Antibody mutations at the surface of a TIGR04076 family protein

A leucine in one of the target's loops is the landmark of this site, lying where the heavy and light chains of an antibody Fv come together. The target is a TIGR04076 family protein from Vallitalea pronyensis, possibly just one domain of it. Every structure here is a model, and every verdict on binding comes from a computed score of the interface, not from an experiment.

Target sequence: MSKCRITVIKRMLNEDLANAYCKRPEICSVFTDNQTFMVDSPQKPLGFCDGAWDCISHYVFAFLHGGGDFYTGWMKDENTMIACCNDGVRPVVFKLERVD

Starting design: VH: EVQLQQSGPELVQPGASVKISCKTSGYLPPNSVMHWVKQSHGKSLEWIGGISLDDGQTSYKQSFKDKATLTVDKSSSTAYMELNSLTSEDSAVYYCATNNFKYWGQGTLVTVSA VL: DILLTQSPAILSVSPGERVSFSCRASQSIEVQLHWFQQRINGSPRLLIEYATKLASGIPSRFSGSGSGTDFTLTINSVESEDIADYYCQQLYEMPYTFGSGTKLEIK

Predicted starting complex, target first:
């Protein structure tokens, strides 16, 4: 079974939405830039946000089982996927990589 | 600012158990992990494991799986590490650390005397 | 487990000198390396995160460089308060591991 490496590559703030709807327009504090999780099972890794996991776990599951190329021809590297957490105001963007 | 206050030094006999506490003050983000680290005298640091302060999920270094038990009491903002079946090799300073090792406790000296 | 090899074990320098600490990983850890200072009887203190980022409150004379397997911590002009042990740590994968440390001495 392969491994999947999850890397926090970008923490965003949709400033217009944050200013319009939120009390404190701040980026996510749950993750830090460059933070990495090496996953070798379908279980959520220690310290990973539940909402973010709900958004990406299906990609992780597929990578663990040798899958990839999820949107045929979209990604330059079929062993890489870019995905984000469930937060529309301050999304966290992850790079997901199949590692053998 | 986050501060971590550990329980005081322990002098124990071989075969006994000890439970070390680490109390947090200040704000920690959701899903924060409390890590525990061992430092034997004159030696480097060794990661024991970590526990999610929110849901108690744990991860352990394999060599410590039968030695250490990590727990958390959310109501008191206190994490615990219990070390069982102590031997002289367990004599060390033990640290708690959180926020990806940004904040550290002051250390707890455990001395296992023959 | 990922092995971190620090060299040398001891550095002895005069005040004001530039000093560099080496940390070498047994496999690529990208930039997932932290540097710590530990003074006698003190707790580890985070100096550099993710190979190159100066931690909050750390003097600018400290800097980090490297990626992959070879990493360097540098103090541009050593001060007497810098007498300590220095450790690298990888956060690439569990179990997290630390180097054996380099002791900085002032002549």

Residues are numbered sequentially along each chain, without an antibody numbering scheme. The leucine is target L46. At the start, the heavy chain also reaches the target loop containing S29, V30 and T32, while the light chain lies across strands bearing R5, N34, Q35, T36 and M38. Each variant is made from the best design so far and compared with it.

1. Q: What does heavy-chain Y27T, in CDR-H1, do? A: It ranks about the same, so the starting design stays. The tyrosine only grazes target S29, and the smaller threonine makes no lasting contact. The aromatic ring seems to contribute little at this edge of the site.

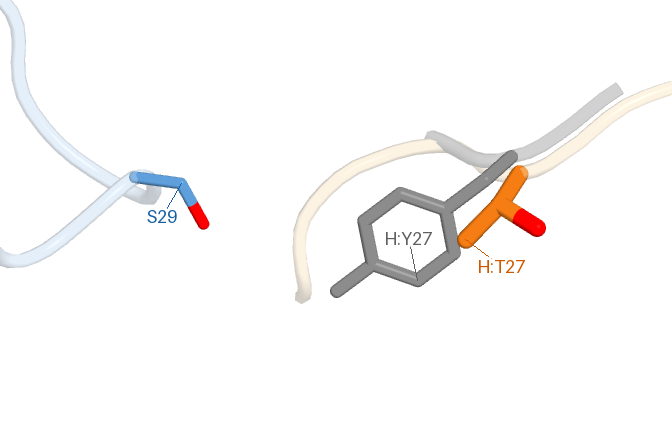
Heavy-chain Y27T near target S29, with the old side chain in gray, the new one in orange and target residues in blue. In every panel, a dashed line is a polar contact in that particular model; the discussion ignores those that don't recur across predictions.

2. Q: How does heavy-chain P29N, in the same loop, fare? A: Predicted affinity decreases, and the mutation is dropped. Proline rests against target S29. Asparagine hydrogen-bonds to that serine and touches target V30, but heavy-chain P30 loses its own contact with V30. Proline restricts the backbone, so it may hold a loop shape worth more than the new bond.

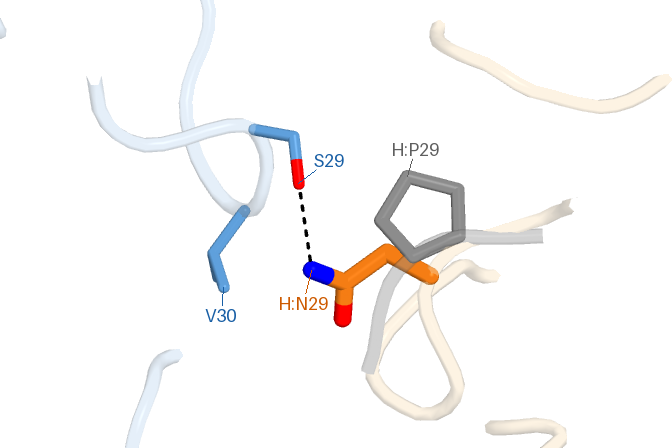
Heavy-chain P29N with target S29 and V30.

3. Q: What about heavy-chain P29Q? A: This variant is inferior by the score and is set aside. Glutamine lies against target S29 just as proline does, so the contacts do not explain the decline. A more flexible backbone is a possible cause.

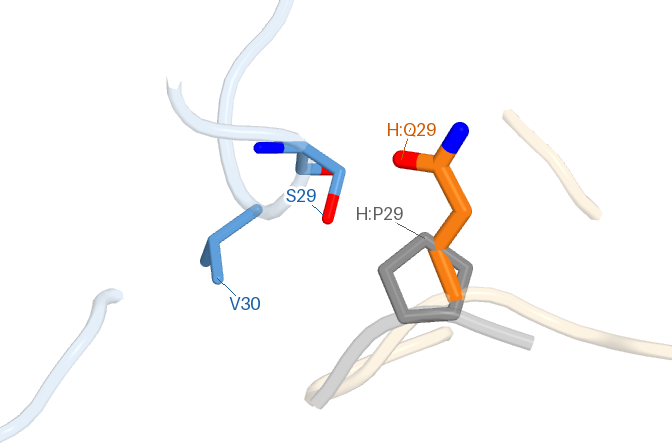
Heavy-chain P29Q beside target S29 and V30.

4. Q: What follows from light-chain Y92W, in CDR-L3? A: Computed binding holds level, and tyrosine is retained. It hydrogen-bonds to target R5 and packs against both R5 and M38, whereas tryptophan keeps only the packing with R5. Light-chain E30 also ends up clear of the like-charged target E97. That relief might offset the losses, or the hydrogen bond may simply matter little.

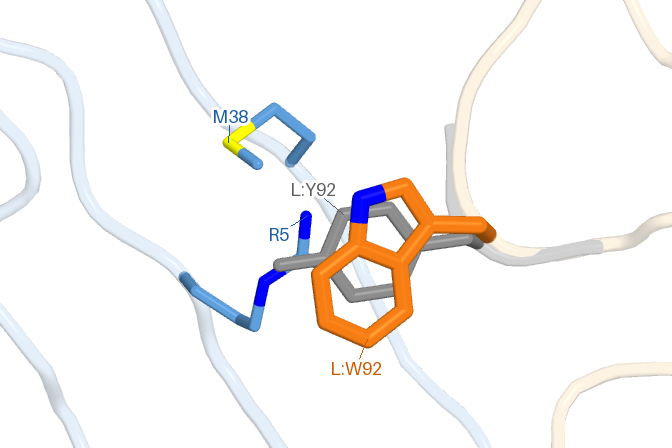
Light-chain Y92W with target R5 and M38.

5. Q: How does heavy-chain G50I, in CDR-H2, compare? A: It ranks far worse and is discarded. Glycine just brushes target L46, and with isoleucine the complex can no longer be modelled with confidence. There are no reliable new contacts to inspect, but a branched side chain plausibly crowds the leucine or the surrounding antibody loops.

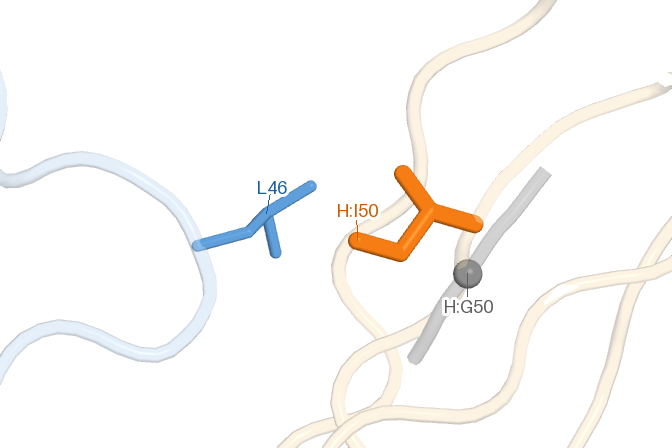
Heavy-chain G50I near target L46.

6. Q: What is the effect of light-chain E93L, in CDR-L3? A: Computed binding goes down, so glutamate stays. Both side chains lean on target M38. Elsewhere, heavy-chain Q57 gains a hydrogen bond to target K44 and heavy-chain S59 settles against L46, while light-chain Y50 loses its packing on target N34. The lost negative charge could matter, since target K3 is nearby, as could this shift in the fit.

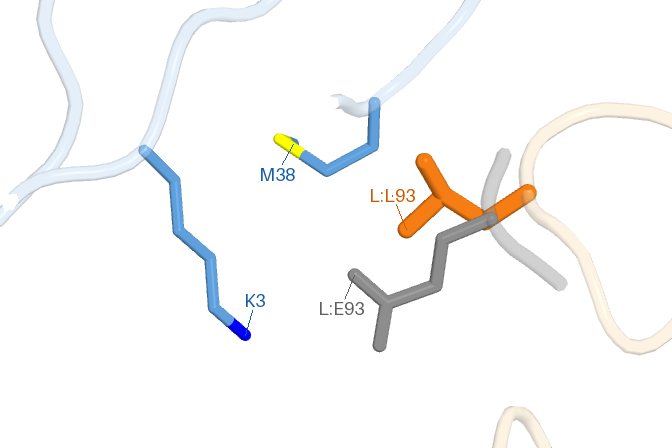
Light-chain E93L with target K3 and M38.

7. Q: What happens with light-chain E30D, in CDR-L1? A: Predicted affinity is essentially unchanged, and the mutation is not kept. Glutamate forms a salt bridge with target R5 but also sits near the negative E97. The shorter aspartate engages neither, so an attraction and a repulsion disappear together and may roughly cancel.

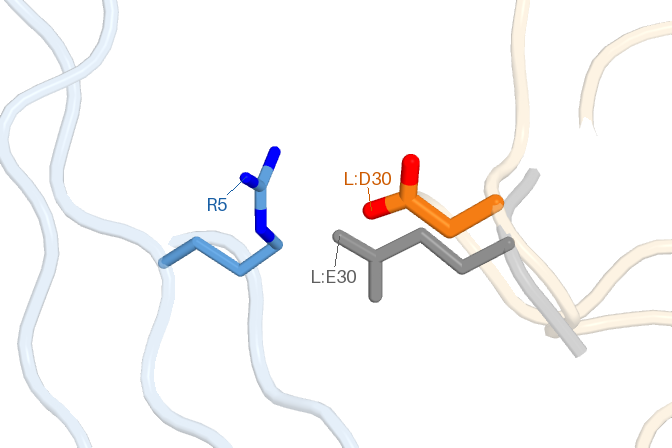
Light-chain E30D near target R5.

8. Q: Where does light-chain Y92L rank? A: It is about even with the best design so far, which stands. Leucine keeps the tyrosine's contact with target M38 but gives up both the hydrogen bond and the packing with R5. Meanwhile, light-chain E93 gains a salt bridge with target K3. Together with the tryptophan variant, this suggests that the position accepts different sizeable hydrophobic side chains.

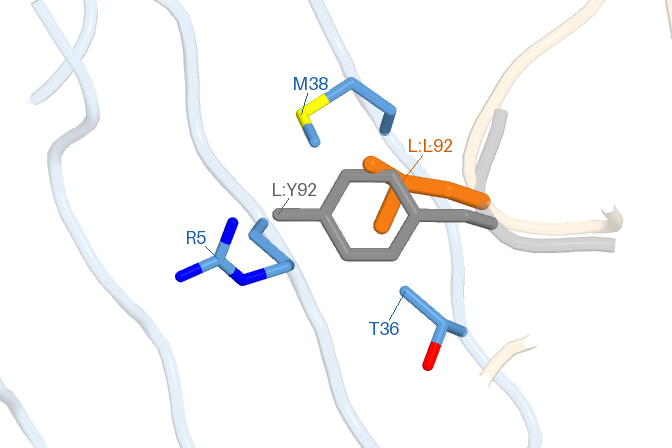
Light-chain Y92L with target R5, T36 and M38.

9. Q: What does heavy-chain S59V, in CDR-H2, bring? A: The score shows no real difference, and serine remains. Serine scarcely reaches target L46, while valine packs against it. Pairing two hydrophobic side chains is chemically reasonable, but this extra contact apparently adds little to a leucine that already has partners.

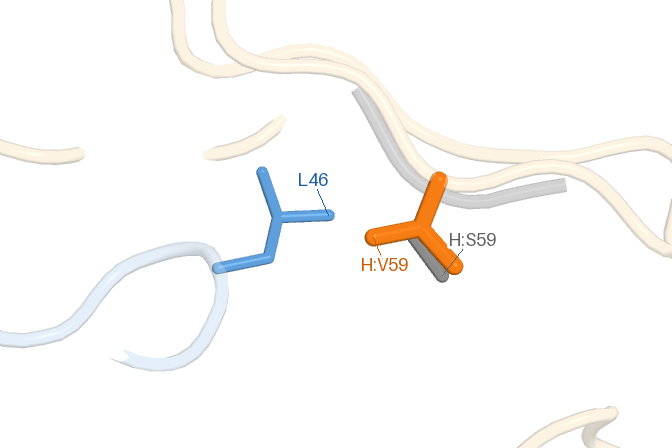
Heavy-chain S59V beside target L46.

10. Q: And heavy-chain S52D, also in CDR-H2? A: Computed binding stays about where it is, so the mutation is left out. Serine skims target L46, and aspartate skims K44, L46 and G47. An acid could in principle pair with the lysine, but no salt bridge appears, which may be why the charge makes no difference.

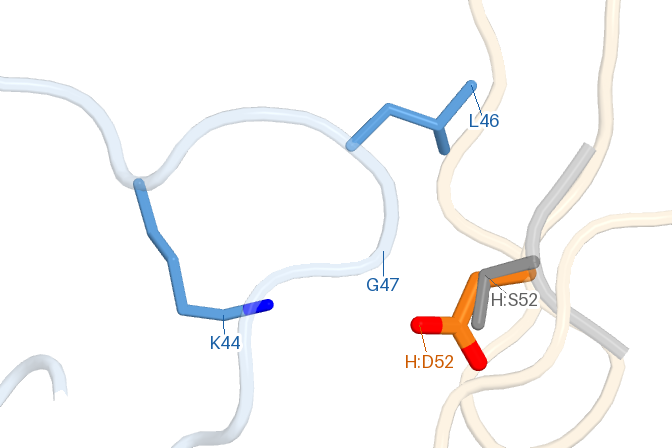
Heavy-chain S52D with target K44, L46 and G47.

11. Q: How does light-chain E93W turn out? A: It ranks worse and is not carried forward. Tryptophan keeps the glutamate's contact with target M38 and adds packing against K3. Both hydrophobic replacements at this position lower predicted affinity, which suggests that an acid suits the neighbourhood of this lysine better than added nonpolar surface does.

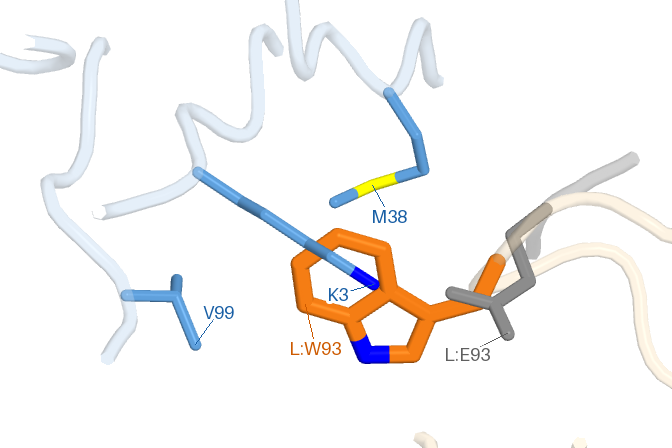
Light-chain E93W with target K3, M38 and V99.

12. Q: What comes of heavy-chain I51V, in CDR-H2? A: Predicted affinity hardly moves, and isoleucine stays. Either side chain makes only glancing contact with target L46, so removing a methyl group changes little there. The salt bridge between light-chain E93 and target K3 appears in this model too, without lifting the rank.

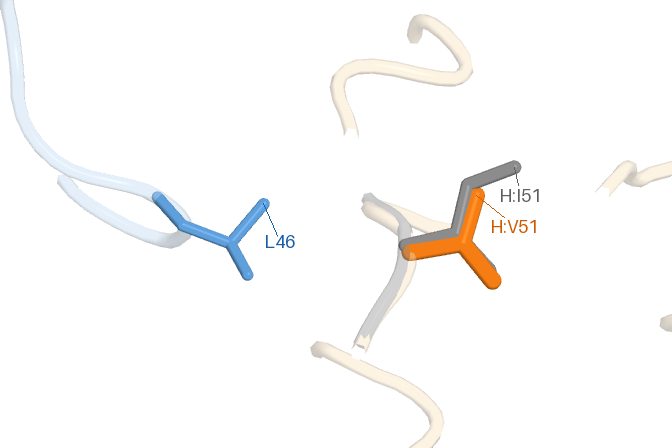
Heavy-chain I51V near target L46.

13. Q: What does heavy-chain P29T do? A: Computed binding goes down, and proline is kept. Threonine preserves the contact with target S29 and adds one with V30, while heavy-chain P30 loses its hold on V30. Asparagine, glutamine and threonine all rank below proline despite differing contacts, pointing to the proline ring's control of loop shape as the likely common factor.

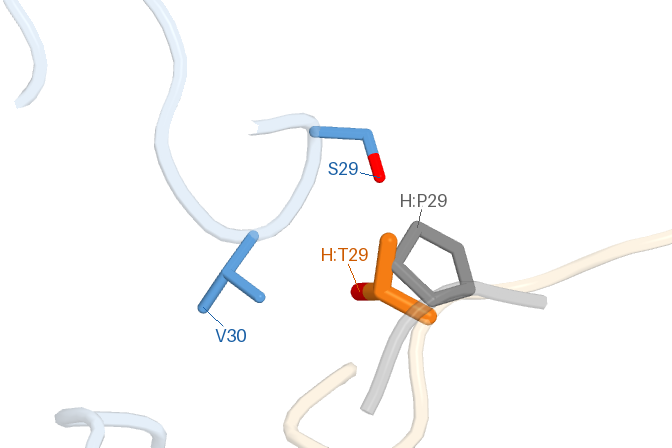
Heavy-chain P29T with target S29 and V30.

14. Q: How does heavy-chain N100L, in CDR-H3, fare? A: Predicted affinity increases, and this variant becomes the best design so far. Asparagine hydrogen-bonds to target T32, whereas leucine gives up that bond and packs against Q35. Even polar target residues offer carbon surfaces to lean on. Leucine may cover that surface without the cost of stripping water from an asparagine amide.

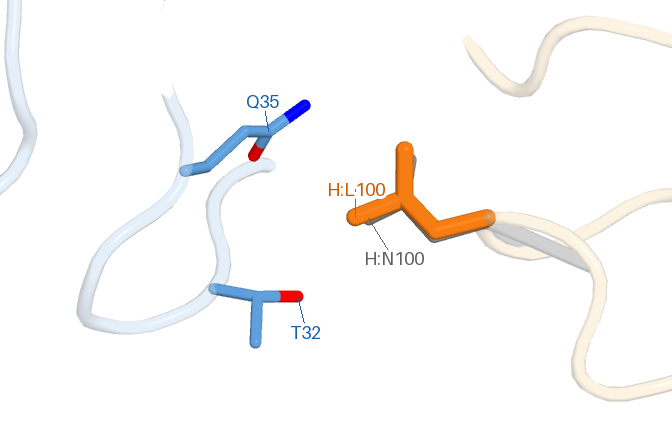
Heavy-chain N100L with target T32 and Q35.

15. Q: What happens when light-chain Q32G, in CDR-L1, is added? A: The variant is superior by the score and takes over, carrying heavy-chain N100L with it. Glutamine hydrogen-bonds to the backbone of target N34 and to T36, against which it also packs. Glycine has no steady contact, but other light-chain residues gain packing: V31 on target N34, Y50 on T32 and Y92 on T36. Removing the side chain probably lets the light chain settle closer, outweighing the lost bonds.

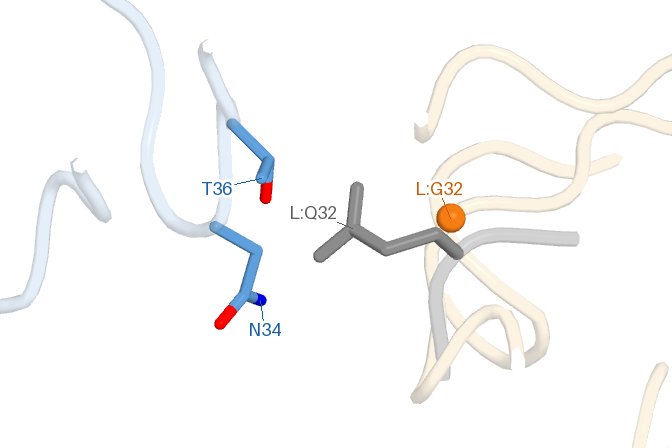
Light-chain Q32G with target N34 and T36.

16. Q: What is the result of heavy-chain V33F, in CDR-H1? A: Predicted affinity decreases sharply, and valine is retained. Valine sits against target L46, while the phenylalanine variant yields no trustworthy binding arrangement. Both residues are hydrophobic, so the likely problem is a ring too large for the space beside the leucine.

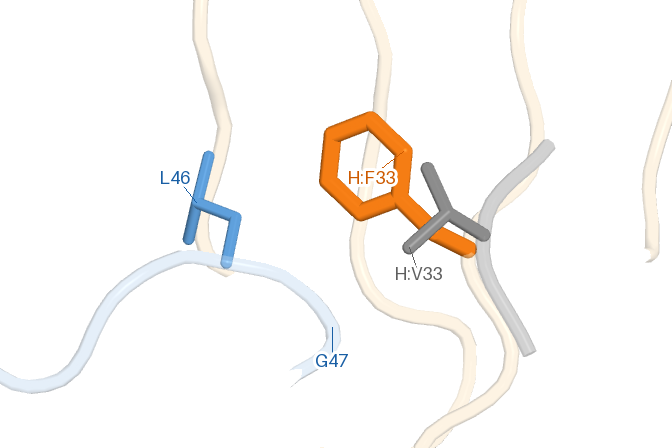
Heavy-chain V33F near target L46 and G47.

17. Q: How does heavy-chain D55G, in CDR-H2, compare? A: It ranks level with the best design so far and is not adopted. Aspartate lies near the like-charged D50 in a target helix, and glycine makes no persistent contact. Any repulsion is probably weak, or its removal is balanced by a looser loop.

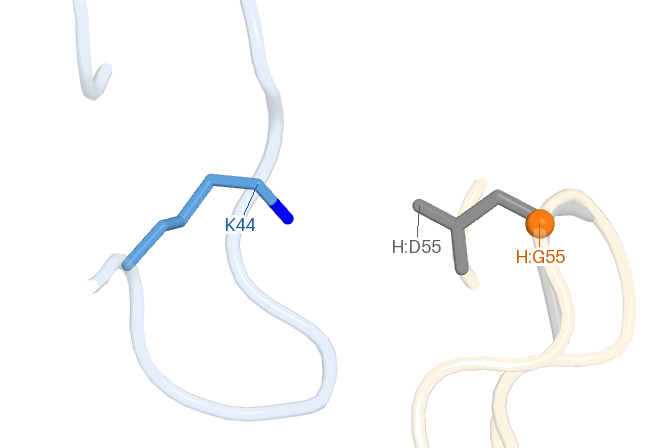
Heavy-chain D55G near target K44.

18. Q: What does heavy-chain Q57M, in CDR-H2, change? A: Computed binding is much the same, so glutamine stays. It hydrogen-bonds to the backbone of target K44 and packs against L46. Methionine keeps only the packing, and heavy-chain D55 is no longer close to target D50. The hydrogen bond appears dispensable here, though reduced repulsion could be masking its loss.

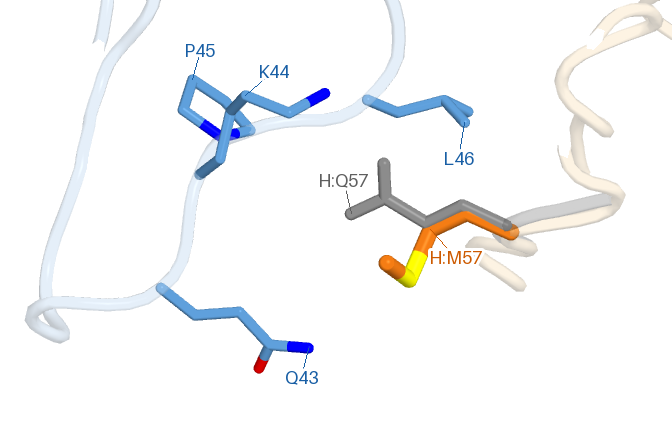
Heavy-chain Q57M with target Q43, K44, P45 and L46.

The best design overall combines heavy-chain N100L with light-chain Q32G. It ranks far better than the starting design, and its interface is predicted with confidence.

Final design: VH: EVQLQQSGPELVQPGASVKISCKTSGYLPPNSVMHWVKQSHGKSLEWIGGISLDDGQTSYKQSFKDKATLTVDKSSSTAYMELNSLTSEDSAVYYCATNLFKYWGQGTLVTVSA VL: DILLTQSPAILSVSPGERVSFSCRASQSIEVGLHWFQQRINGSPRLLIEYATKLASGIPSRFSGSGSGTDFTLTINSVESEDIADYYCQQLYEMPYTFGSGTKLEIK

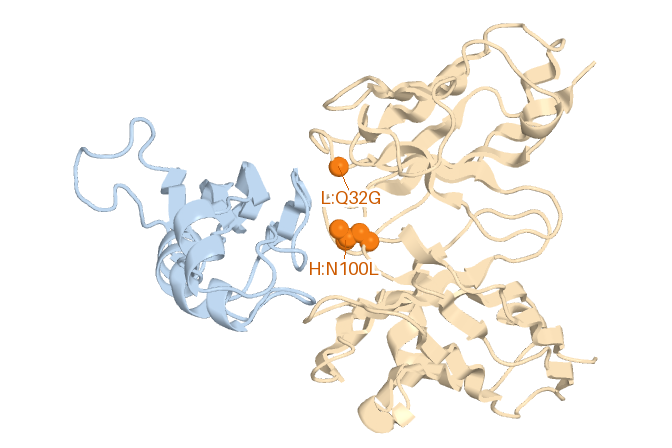
The whole final complex, with the target in pale blue, the binder in pale orange and side chains that differ from the start as orange spheres.

What does this target want from a binder? Around target L46, the predictions favor a close fit without excess bulk. Heavy-chain V33, Q57 and S59 and light-chain M94 surround it in the final model. Heavy-chain positions 33 and 50 are best left as valine and glycine, since the larger residues tried there bring the steepest predicted losses.

Along target T32 to T36, the predictions favor packing over the original hydrogen bonds. That means leucine at heavy-chain 100, which meets both T32 and Q35 in the final model, and glycine at light-chain 32, apparently making room for light-chain V31, Y50 and Y92. At target S29 and V30, they favor keeping proline at heavy-chain 29, next to P30.

On the strands bearing target K3, R5 and M38, light-chain 92 accepts tyrosine, tryptophan or leucine, while light-chain 93 does best as glutamate, which pairs with K3 in the final model. The changes to avoid are added bulk beside target L46, loss of the heavy-chain P29 ring and a hydrophobic replacement for light-chain E93.